# Mutational analysis of an antibody Fv designed against ycf53

## The starting design

The starting design is an antibody Fv that sits across a mostly loop-built surface of ycf53, an uncharacterized protein from Cyanidium caldarium. All structures and effects on binding described here are predictions rather than measurements, and may be mistaken.

Target sequence: MNRIRFISLILNLDSCDSNIQEYSRLAYVHDLNKLMDENFVSLLLIILKLAKNSKRLQPTYHNVYLFNLLKSYALSEIDGYVLGHFSRGFVNTLMHYKNAQYETLESLLSANNFFEANKFTQQILLELAGEQSKQRNWMYFTDVHSINHQSVSDLNHLWELYSQGNFGFSIQKRIWISVNKNWKKFWKKIGWINSNSKWLKYPGEFMWAVNAPPGHLPLFNQLRGVYVLEFIFDYYL

Starting Fv: VH: QVQLVQSGAEVKKPGASVKVSCETSGYTFTSYGISWVRQAPGHGLEWMGWISAYNGDTNYAQKLQGRVTMTTDTSTSTAYMELRSLRSDDTAVYYCARDEWFGEYYFDYWGQGTLVTVSS VL: DIQMTQSPSSVSASVGDRVTITCRASQGISSWLAWFQHKPGKAPKLLIYAASSLQSGVPSRFSGSGSGTDFTLTISSLQPEDFATYYCQQANSYPLTFGQGTRLEIK

Predicted starting complex, target first:
Amino acid sequence: MNRIRFISLILNLDSCDSNIQEYSRLAYVHDLNKLMDENFVSLLLIILKLAKNSKRLQPTYHNVYLFNLLKSYALSEIDGYVLGHFSRGFVNTLMHYKNAQYETLESLLSANNFFEANKFTQQILLELAGEQSKQRNWMYFTDVHSINHQSVSDLNHLWELYSQGNFGFSIQKRIWISVNKNWKKFWKKIGWINSNSKWLKYPGEFMWAVNAPPGHLPLFNQLRGVYVLEFIFDYYL
Amino acid sequence: QVQLVQSGAEVKKPGASVKVSCETSGYTFTSYGISWVRQAPGHGLEWMGWISAYNGDTNYAQKLQGRVTMTTDTSTSTAYMELRSLRSDDTAVYYCARDEWFGEYYFDYWGQGTLVTVSS
Amino acid sequence: DIQMTQSPSSVSASVGDRVTITCRASQGISSWLAWFQHKPGKAPKLLIYAASSLQSGVPSRFSGSGSGTDFTLTISSLQPEDFATYYCQQANSYPLTFGQGTRLEIK
Repeated sequence: MNRIRFISLILNLDSCDSNIQEYSRLAYVHDLNKLMDENFVSLLLIILKLAKNSKRLQPTYHNVYLFNLLKSYALSEIDGYVLGHFSRGFVNTLMHYKNAQYETLESLLSANNFFEANKFTQQILLELAGEQSKQRNWMYFTDVHSINHQSVSDLNHLWELYSQGNFGFSIQKRIWISVNKNWKKFWKKIGWINSNSKWLKYPGEFMWAVNAPPGHLPLFNQLRGVYVLEFIFDYYL
Repeated sequence: QVQLVQSGAEVKKPGASVKVSCETSGYTFTSYGISWVRQAPGHGLEWMGWISAYNGDTNYAQKLQGRVTMTTDTSTSTAYMELRSLRSDDTAVYYCARDEWFGEYYFDYWGQGTLVTVSS
Repeated sequence: DIQMTQSPSSVSASVGDRVTITCRASQGISSWLAWFQHKPGKAPKLLIYAASSLQSGVPSRFSGSGSGTDFTLTISSLQPEDFATYYCQQANSYPLTFGQGTRLEIK
């Protein structure tokens, strides 16, 4: 990987390979660290600002990861100024999400705080499902019909982007379909039940990192049935 | 008013089985799990396992694996715990308690307890 | 299995005293610890969950603290009705395990 390739990826100019195999995403991460120095980081941040201002930039899990990496190297006044143009969060800024809670969710995801991001995701879903779900602190199965379609799509998009395509309801749906919608095979494949088909103990036995099984996060409480999750998969994604 | 009401005391001989019931009310039964906890005379609390009231999934303490069966009946909102091949050290008060897989609540409501005495 | 060790095994105290009971986990359990009060002939009662969160209906004289492996239950001003055995319980991983109990006796 060379520096021209990095500029192309951050600007989403290499679109024909943007959905190249999930497995190549991990190799991408390792190559980035070999090319970084302070001058290249500053150049990339300036390029990002210019691309944002031209409205050409669309978020991908590649450029989301790259932007987070660049933030860790930003050491100059110019870098601080450029980063300030993304103060609402990289994805929120580019996509103009209307729900202010998605700024908080993005902040948690960008910090790799998957535990708190998962808790906050459950709170968002309860509020979207209506006042009775919020007051009960859980969603009755008919409440899911009140959730706005775009809100679920935006929520899922943040999870996909900040997990390098490893997490999100859409990833879970794909896995669920791949096992012919068999719930027990699905739960085992996403790592919610162990090799003995026993539920993991929340929260300590779950994995709160991007190296968890594909589809591991966000969690959804299965003690209250599969209807809500099945409805999300069938009708909102 | 969440309430868990257990079946009455039982006296059993070694080698027999016992089935304790836990009838629930005041909440949506299928939205929570039920854990079973016991206390032998002069001893502390011991978790035995739990069951999901939604789909019947279980997780048993390894010590009891093979001797315990937990079940539910959603039509009566009742959980059951059956302990087989009883021994004298199974003499205890048996409790059911409401449990939540994702919740931060740790056995928030309990049954009144059922004394099971195993003696020859 | 995560072993939970309580200290002391028993304590005698007078009404109005501040009482502290400790609980140690054999490995890190973050904040996933509960405290229960158990009186003879009654069901156990949840006092504290998530190490420090007070259960609804529990008097404010009860408080919990700690994280990782070391946890504390505190009764700020002991009342006659607080005579009981107290148990900590880890909720980090299966199997769920309890401490051996601390018996609180009123002088």

Numbering is sequential along each chain, and antibody residues are marked VH or VL. In CDR-H3, VH W101 and VH F102 lie against a largely hydrophobic target patch that includes W199, Y202, F206, L219 and L223. On either side, VH E100 and VH E104 form salt bridges with target R224 and K119, respectively. CDR-H1 meets target W138, CDR-H2 gathers around target W199 and L223, and VL covers target F115, K201, P203 and E205.

Each mutant is built on and compared with the baseline, the best design up to that point.

## CDR-L3 and the target loop around K201

The first mutant combines VH Y106A with VL A91D/S93R, and predicted affinity rises sharply. VL D91 gives up the alanine's backbone hydrogen bond to target K201 and only grazes K201 and Y202. VL R93 rests against target E205, as the serine does, and VH position 106 has no consistent partner in either form. An acid near a lysine and a base near a glutamate may improve charge complementarity, but the contacts do not account for so large a gain or assign it to one mutation. All three are carried forward.

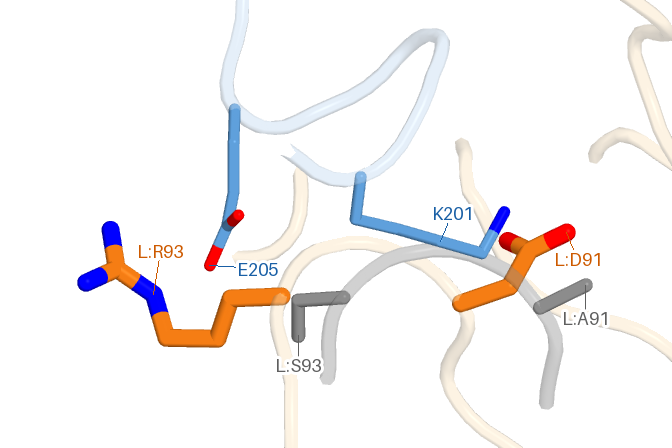
VL A91D/S93R with target K201 and E205, showing old side chains in gray, new ones in orange and target residues in blue. These views use one predicted model apiece and draw its polar contacts as dashes; some don't hold up in repeat predictions, and the text doesn't count them.

## The VH loops over the central hydrophobic patch

VH W50V/T58Q/F102W is predicted to impair binding severely. In CDR-H2, VH V50 loses the tryptophan's contact with target W199 and L223, while VH Q58 keeps the backbone hydrogen bond to target K198. VH W102 leaves target Q122, adds F206, F220 and L223, and hydrogen-bonds to N221. Meanwhile, CDR-H1 loses its hold on target W138. The missing ring at VH 50 or the extra bulk at VH 102 could be responsible, and the baseline is retained.

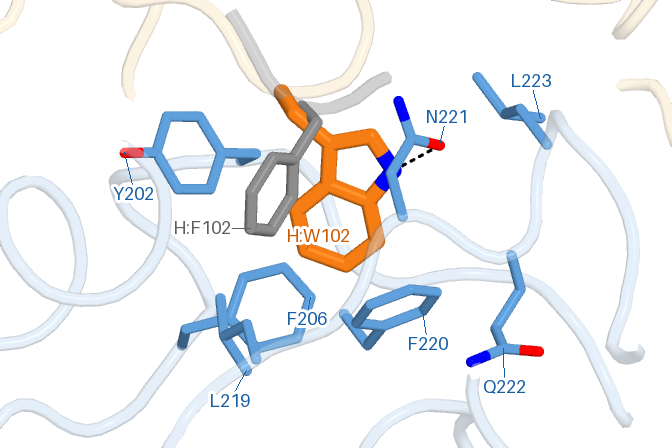
VH F102W with target Y202, F206 and L219 through L223.

With VH S52Q/N59Y/W101S, predicted affinity is much lower. VH W101 spans target W199, F206, N221 and L223 and hydrogen-bonds to the L200 backbone, whereas serine keeps only the L223 contact. In CDR-H2, VH Q52 stays against target L223, and VH Y59 makes fuller contact with target K198. Removal of the large indole is the likeliest cause, although it is not tested alone. New hydrogen bonds from CDR-H1 and CDR-H2 apparently fail to compensate, and the mutant is dropped.

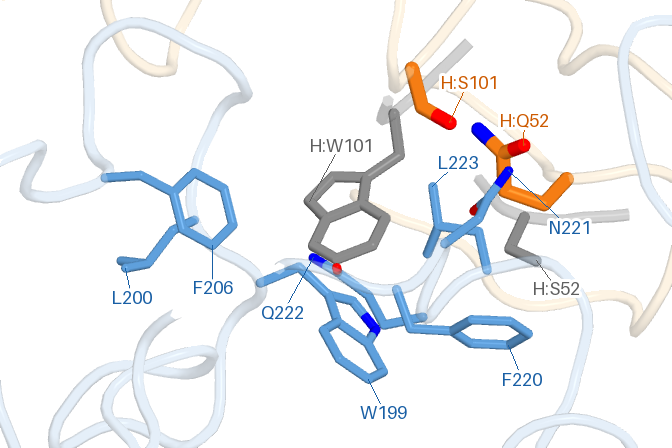
VH S52Q/W101S with target W199, L200, F206 and F220 through L223.

For VH F102Y/Y105D/A106Y, predicted affinity probably falls. VH Y102 preserves the phenylalanine's contacts with target Q122, Y202, L219 and N221 and adds a hydrogen bond to N118. VH positions 105 and 106 do not engage the target before or after, and VH T28 loses contact with target W138. A hydroxyl may be costly to bury in this mostly nonpolar site, but the contacts give no clear explanation. The baseline stands.

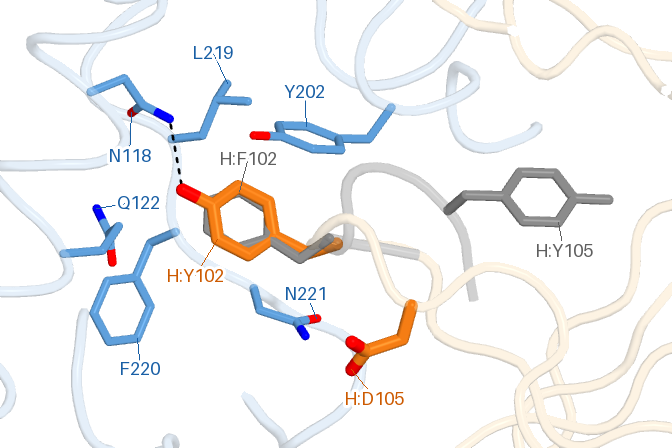
VH F102Y/Y105D with target N118, Q122, Y202 and L219 through N221.

## The flanks of the VH contact surface

VH S35H/Y105D/Y109I is predicted to be very harmful. None of these positions, one in CDR-H1 and two in CDR-H3, holds the target in the baseline, and the mutant cannot be placed reliably on ycf53. VH position 35 usually faces inward near the junction with VL, so a larger histidine might disturb the support for the loops, though no contacts are available to confirm this. The mutant is set aside.

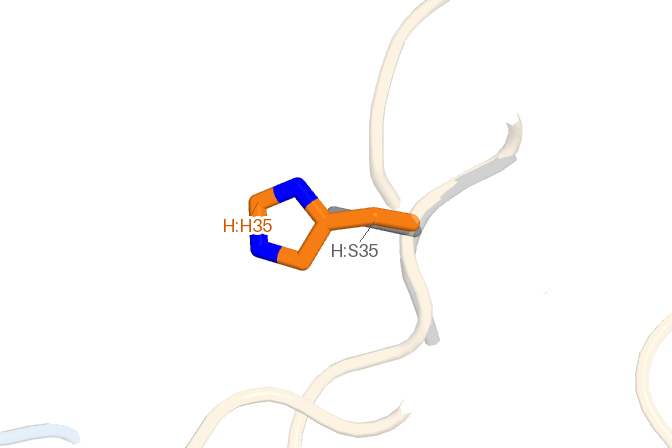
VH S35H, with the old binder overlaid on the new pose and no target residue near enough to draw.

VH N55F/Y105D/Y109I is predicted to improve binding slightly. In CDR-H2, VH N55 only brushes target L223, whereas phenylalanine lies against both L223 and W187, nonpolar partners well suited to an aromatic ring. The other two mutations still make no lasting contact. Their presence in this mutant points to VH S35H as the likely source of the preceding loss. The triple mutant becomes the baseline.

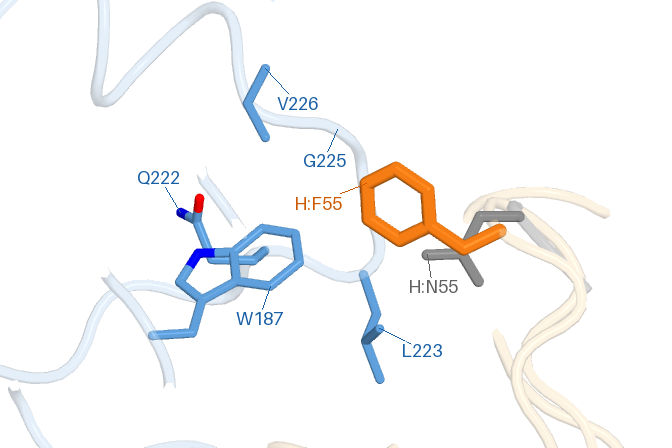
VH N55F with target W187, Q222, L223, G225 and V226.

VH E104H leaves predicted affinity about the same. This CDR-H3 residue trades its salt bridge with target K119 for contact with Y202 and P203. VL N92 and VL R93 gain hydrogen bonds to the target G204 backbone, while VH S31 loses touch with target W138. The gains and losses may cancel, and the glutamate is kept.

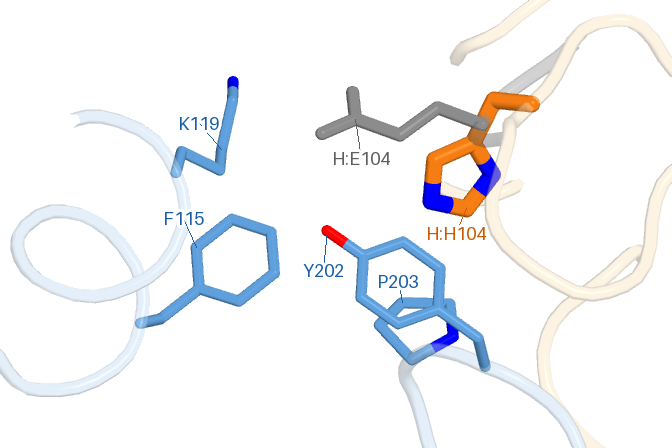
VH E104H with target F115, K119, Y202 and P203.

In CDR-H1, VH G33A is predicted to be harmless, with no clear benefit. Neither glycine nor alanine engages the target, and there seems to be room for the added methyl group. The baseline keeps glycine.

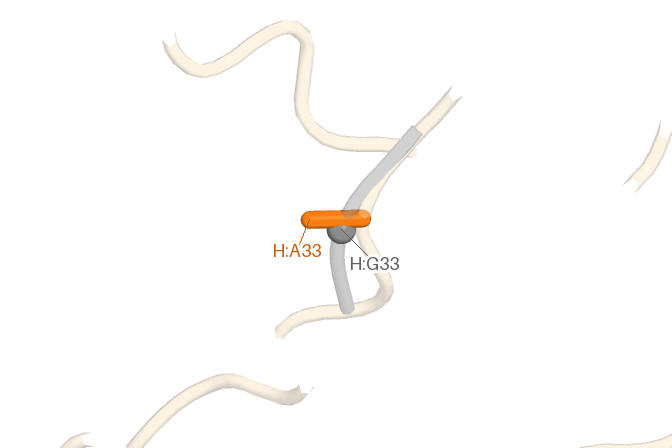
VH G33A, with no target residue near enough to draw.

When VH G33A/F55N is introduced, predicted affinity falls. VH A33 again has no target partner, while the restored VH N55 loses target W187 and only skims L223. Because VH G33A alone is neutral, the loss most likely reflects removal of the phenyl ring from this hydrophobic surface. Neither mutation is adopted.

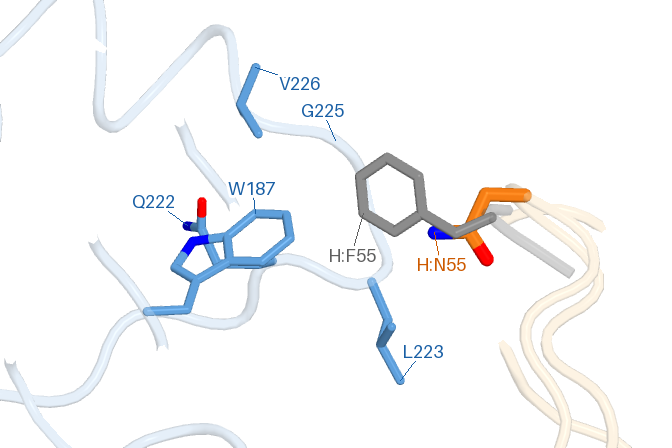
VH F55N with target W187, Q222, L223, G225 and V226.

Pairing VH F55N with VL S30R/S31N is predicted to impair binding. The same contacts with target W187 and L223 are lost or weakened. In CDR-L1, VL R30 makes only glancing contact with target W208, and VL position 31 stays unengaged. The result agrees with a preference for phenylalanine at VH 55, and the baseline is unchanged.

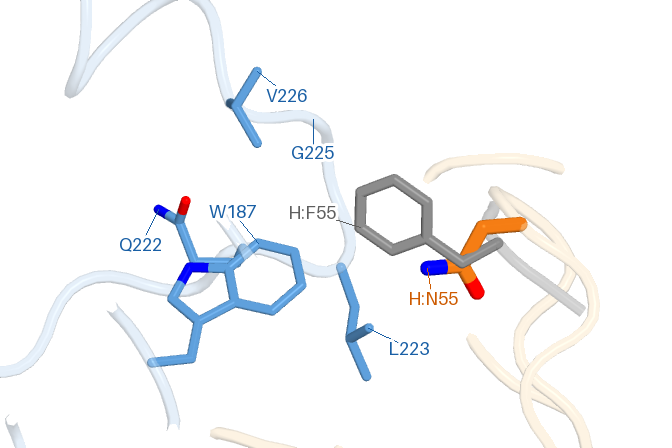
VH F55N near target W187 and L223, with Q222, G225 and V226 also shown.

## The CDR-H3 tip and neighbouring VL loops

With VH F102L and VL A50S, predicted affinity is higher. VH L102 keeps target Y202, L219 and N221 and exchanges the polar Q122 for the aromatic F206 and F220. The adjacent VH W101 also reaches target W192. A branched aliphatic side chain may fit among these rings better than another ring does. VL position 50, in CDR-L2, has no stable contact in either form, so the leucine is the more plausible contributor, but the two are not tested separately. Both enter the baseline.

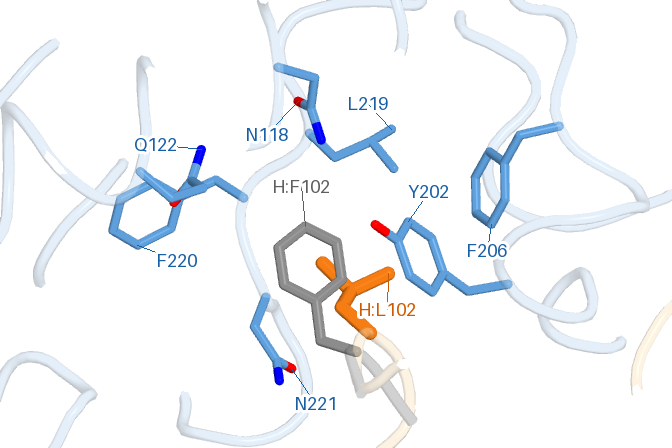
VH F102L with target N118, Q122, Y202, F206 and L219 through N221.

VL R93K is predicted to be slightly harmful. Lysine keeps the positive charge and the contact with target E205, yet VH W50, S52 and W101 lose contact with target W199, L223 and W192, respectively. A small shift in how the Fv sits could explain the difference. Arginine is retained.

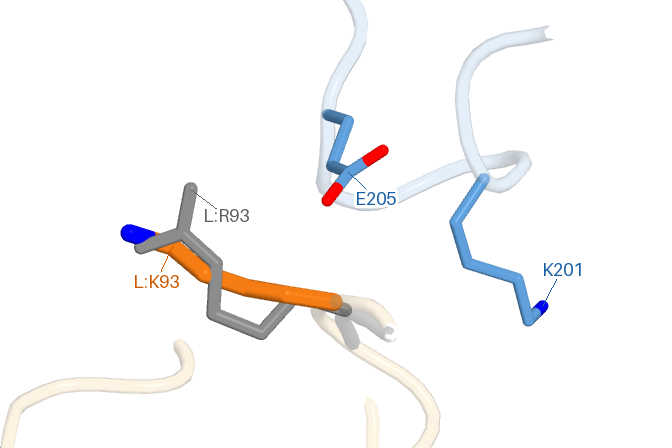
VL R93K with target K201 and E205.

Combining VH G103S/I109Y with VL D91Y makes little difference to predicted affinity. In the current baseline, VL D91 forms both a salt bridge and a backbone hydrogen bond with target K201, and tyrosine keeps only the latter. VH position 103 still just grazes target Y202, and VH position 109 remains uninvolved. New hydrogen bonds to target N221 and G204 may offset the lost salt bridge and the reduced contact with target W138, W192 and W199. The mutant is not carried forward.

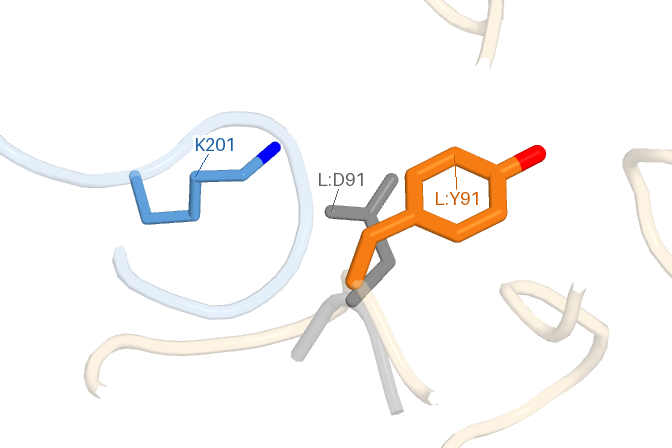
VL D91Y with target K201.

For VH G103S together with VL R93K, predicted affinity is essentially unchanged. VH S103 lightly touches target Y202 and VL K93 lies against target E205, just as the residues they replace do. VH W101 loses target W192 but gains a backbone hydrogen bond to N221. That bond appears in both mutants containing VH S103 and may balance the small cost of the lysine. The baseline is kept.

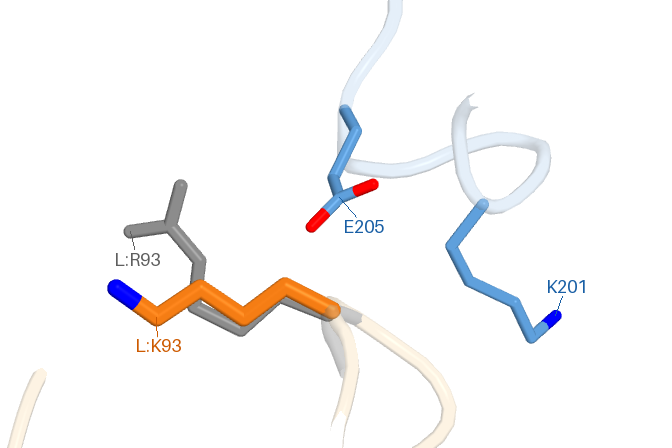
VL R93K beside target K201 and E205.

## The complete interface

The best design overall carries VH N55F/F102L/Y105D/Y106A/Y109I and VL A50S/A91D/S93R. Its predicted affinity is much higher than that of the starting Fv, and its interface is modelled with confidence.

Final Fv: VH: QVQLVQSGAEVKKPGASVKVSCETSGYTFTSYGISWVRQAPGHGLEWMGWISAYFGDTNYAQKLQGRVTMTTDTSTSTAYMELRSLRSDDTAVYYCARDEWLGEDAFDIWGQGTLVTVSS VL: DIQMTQSPSSVSASVGDRVTITCRASQGISSWLAWFQHKPGKAPKLLIYSASSLQSGVPSRFSGSGSGTDFTLTISSLQPEDFATYYCQQDNRYPLTFGQGTRLEIK

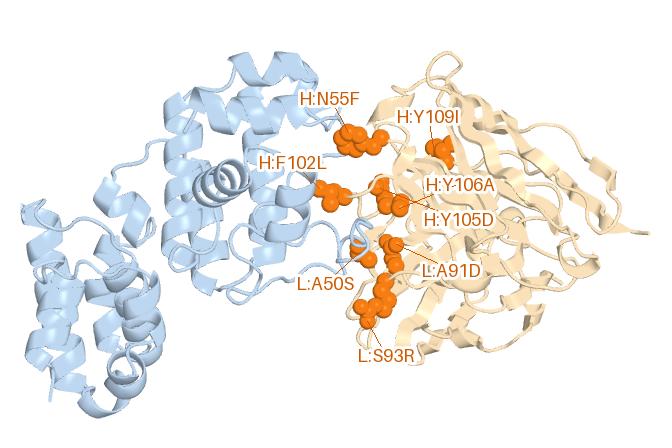
The final complex, with the target in pale blue, the binder in pale orange and side chains that differ from the start as orange spheres.

The predictions favor a hydrophobic centre in which fit appears to matter more than size. Tryptophan at VH 101 covers target W192, W199, F206 and L223, and leucine at VH 102 sits among target Y202, F206, L219 and F220. CDR-H2 extends this surface with aromatic residues at VH 50, 54 and 55, of which phenylalanine at VH 55 has the most direct support.

Around that centre, the favored design matches charges: VH E100 faces target R224, VH E104 faces target K119, VL D91 faces target K201, and VL R93 faces target E205. The salt bridges from VH 104 and VL 91 appear replaceable when other contacts form, and arginine has at most a slight edge over lysine at VL 93.

The predictions argue against returning VH 55 to asparagine. On the evidence of combined mutations only, they also disfavor small side chains at VH 50 or VH 101, histidine at VH 35, and tryptophan or, less certainly, tyrosine at VH 102.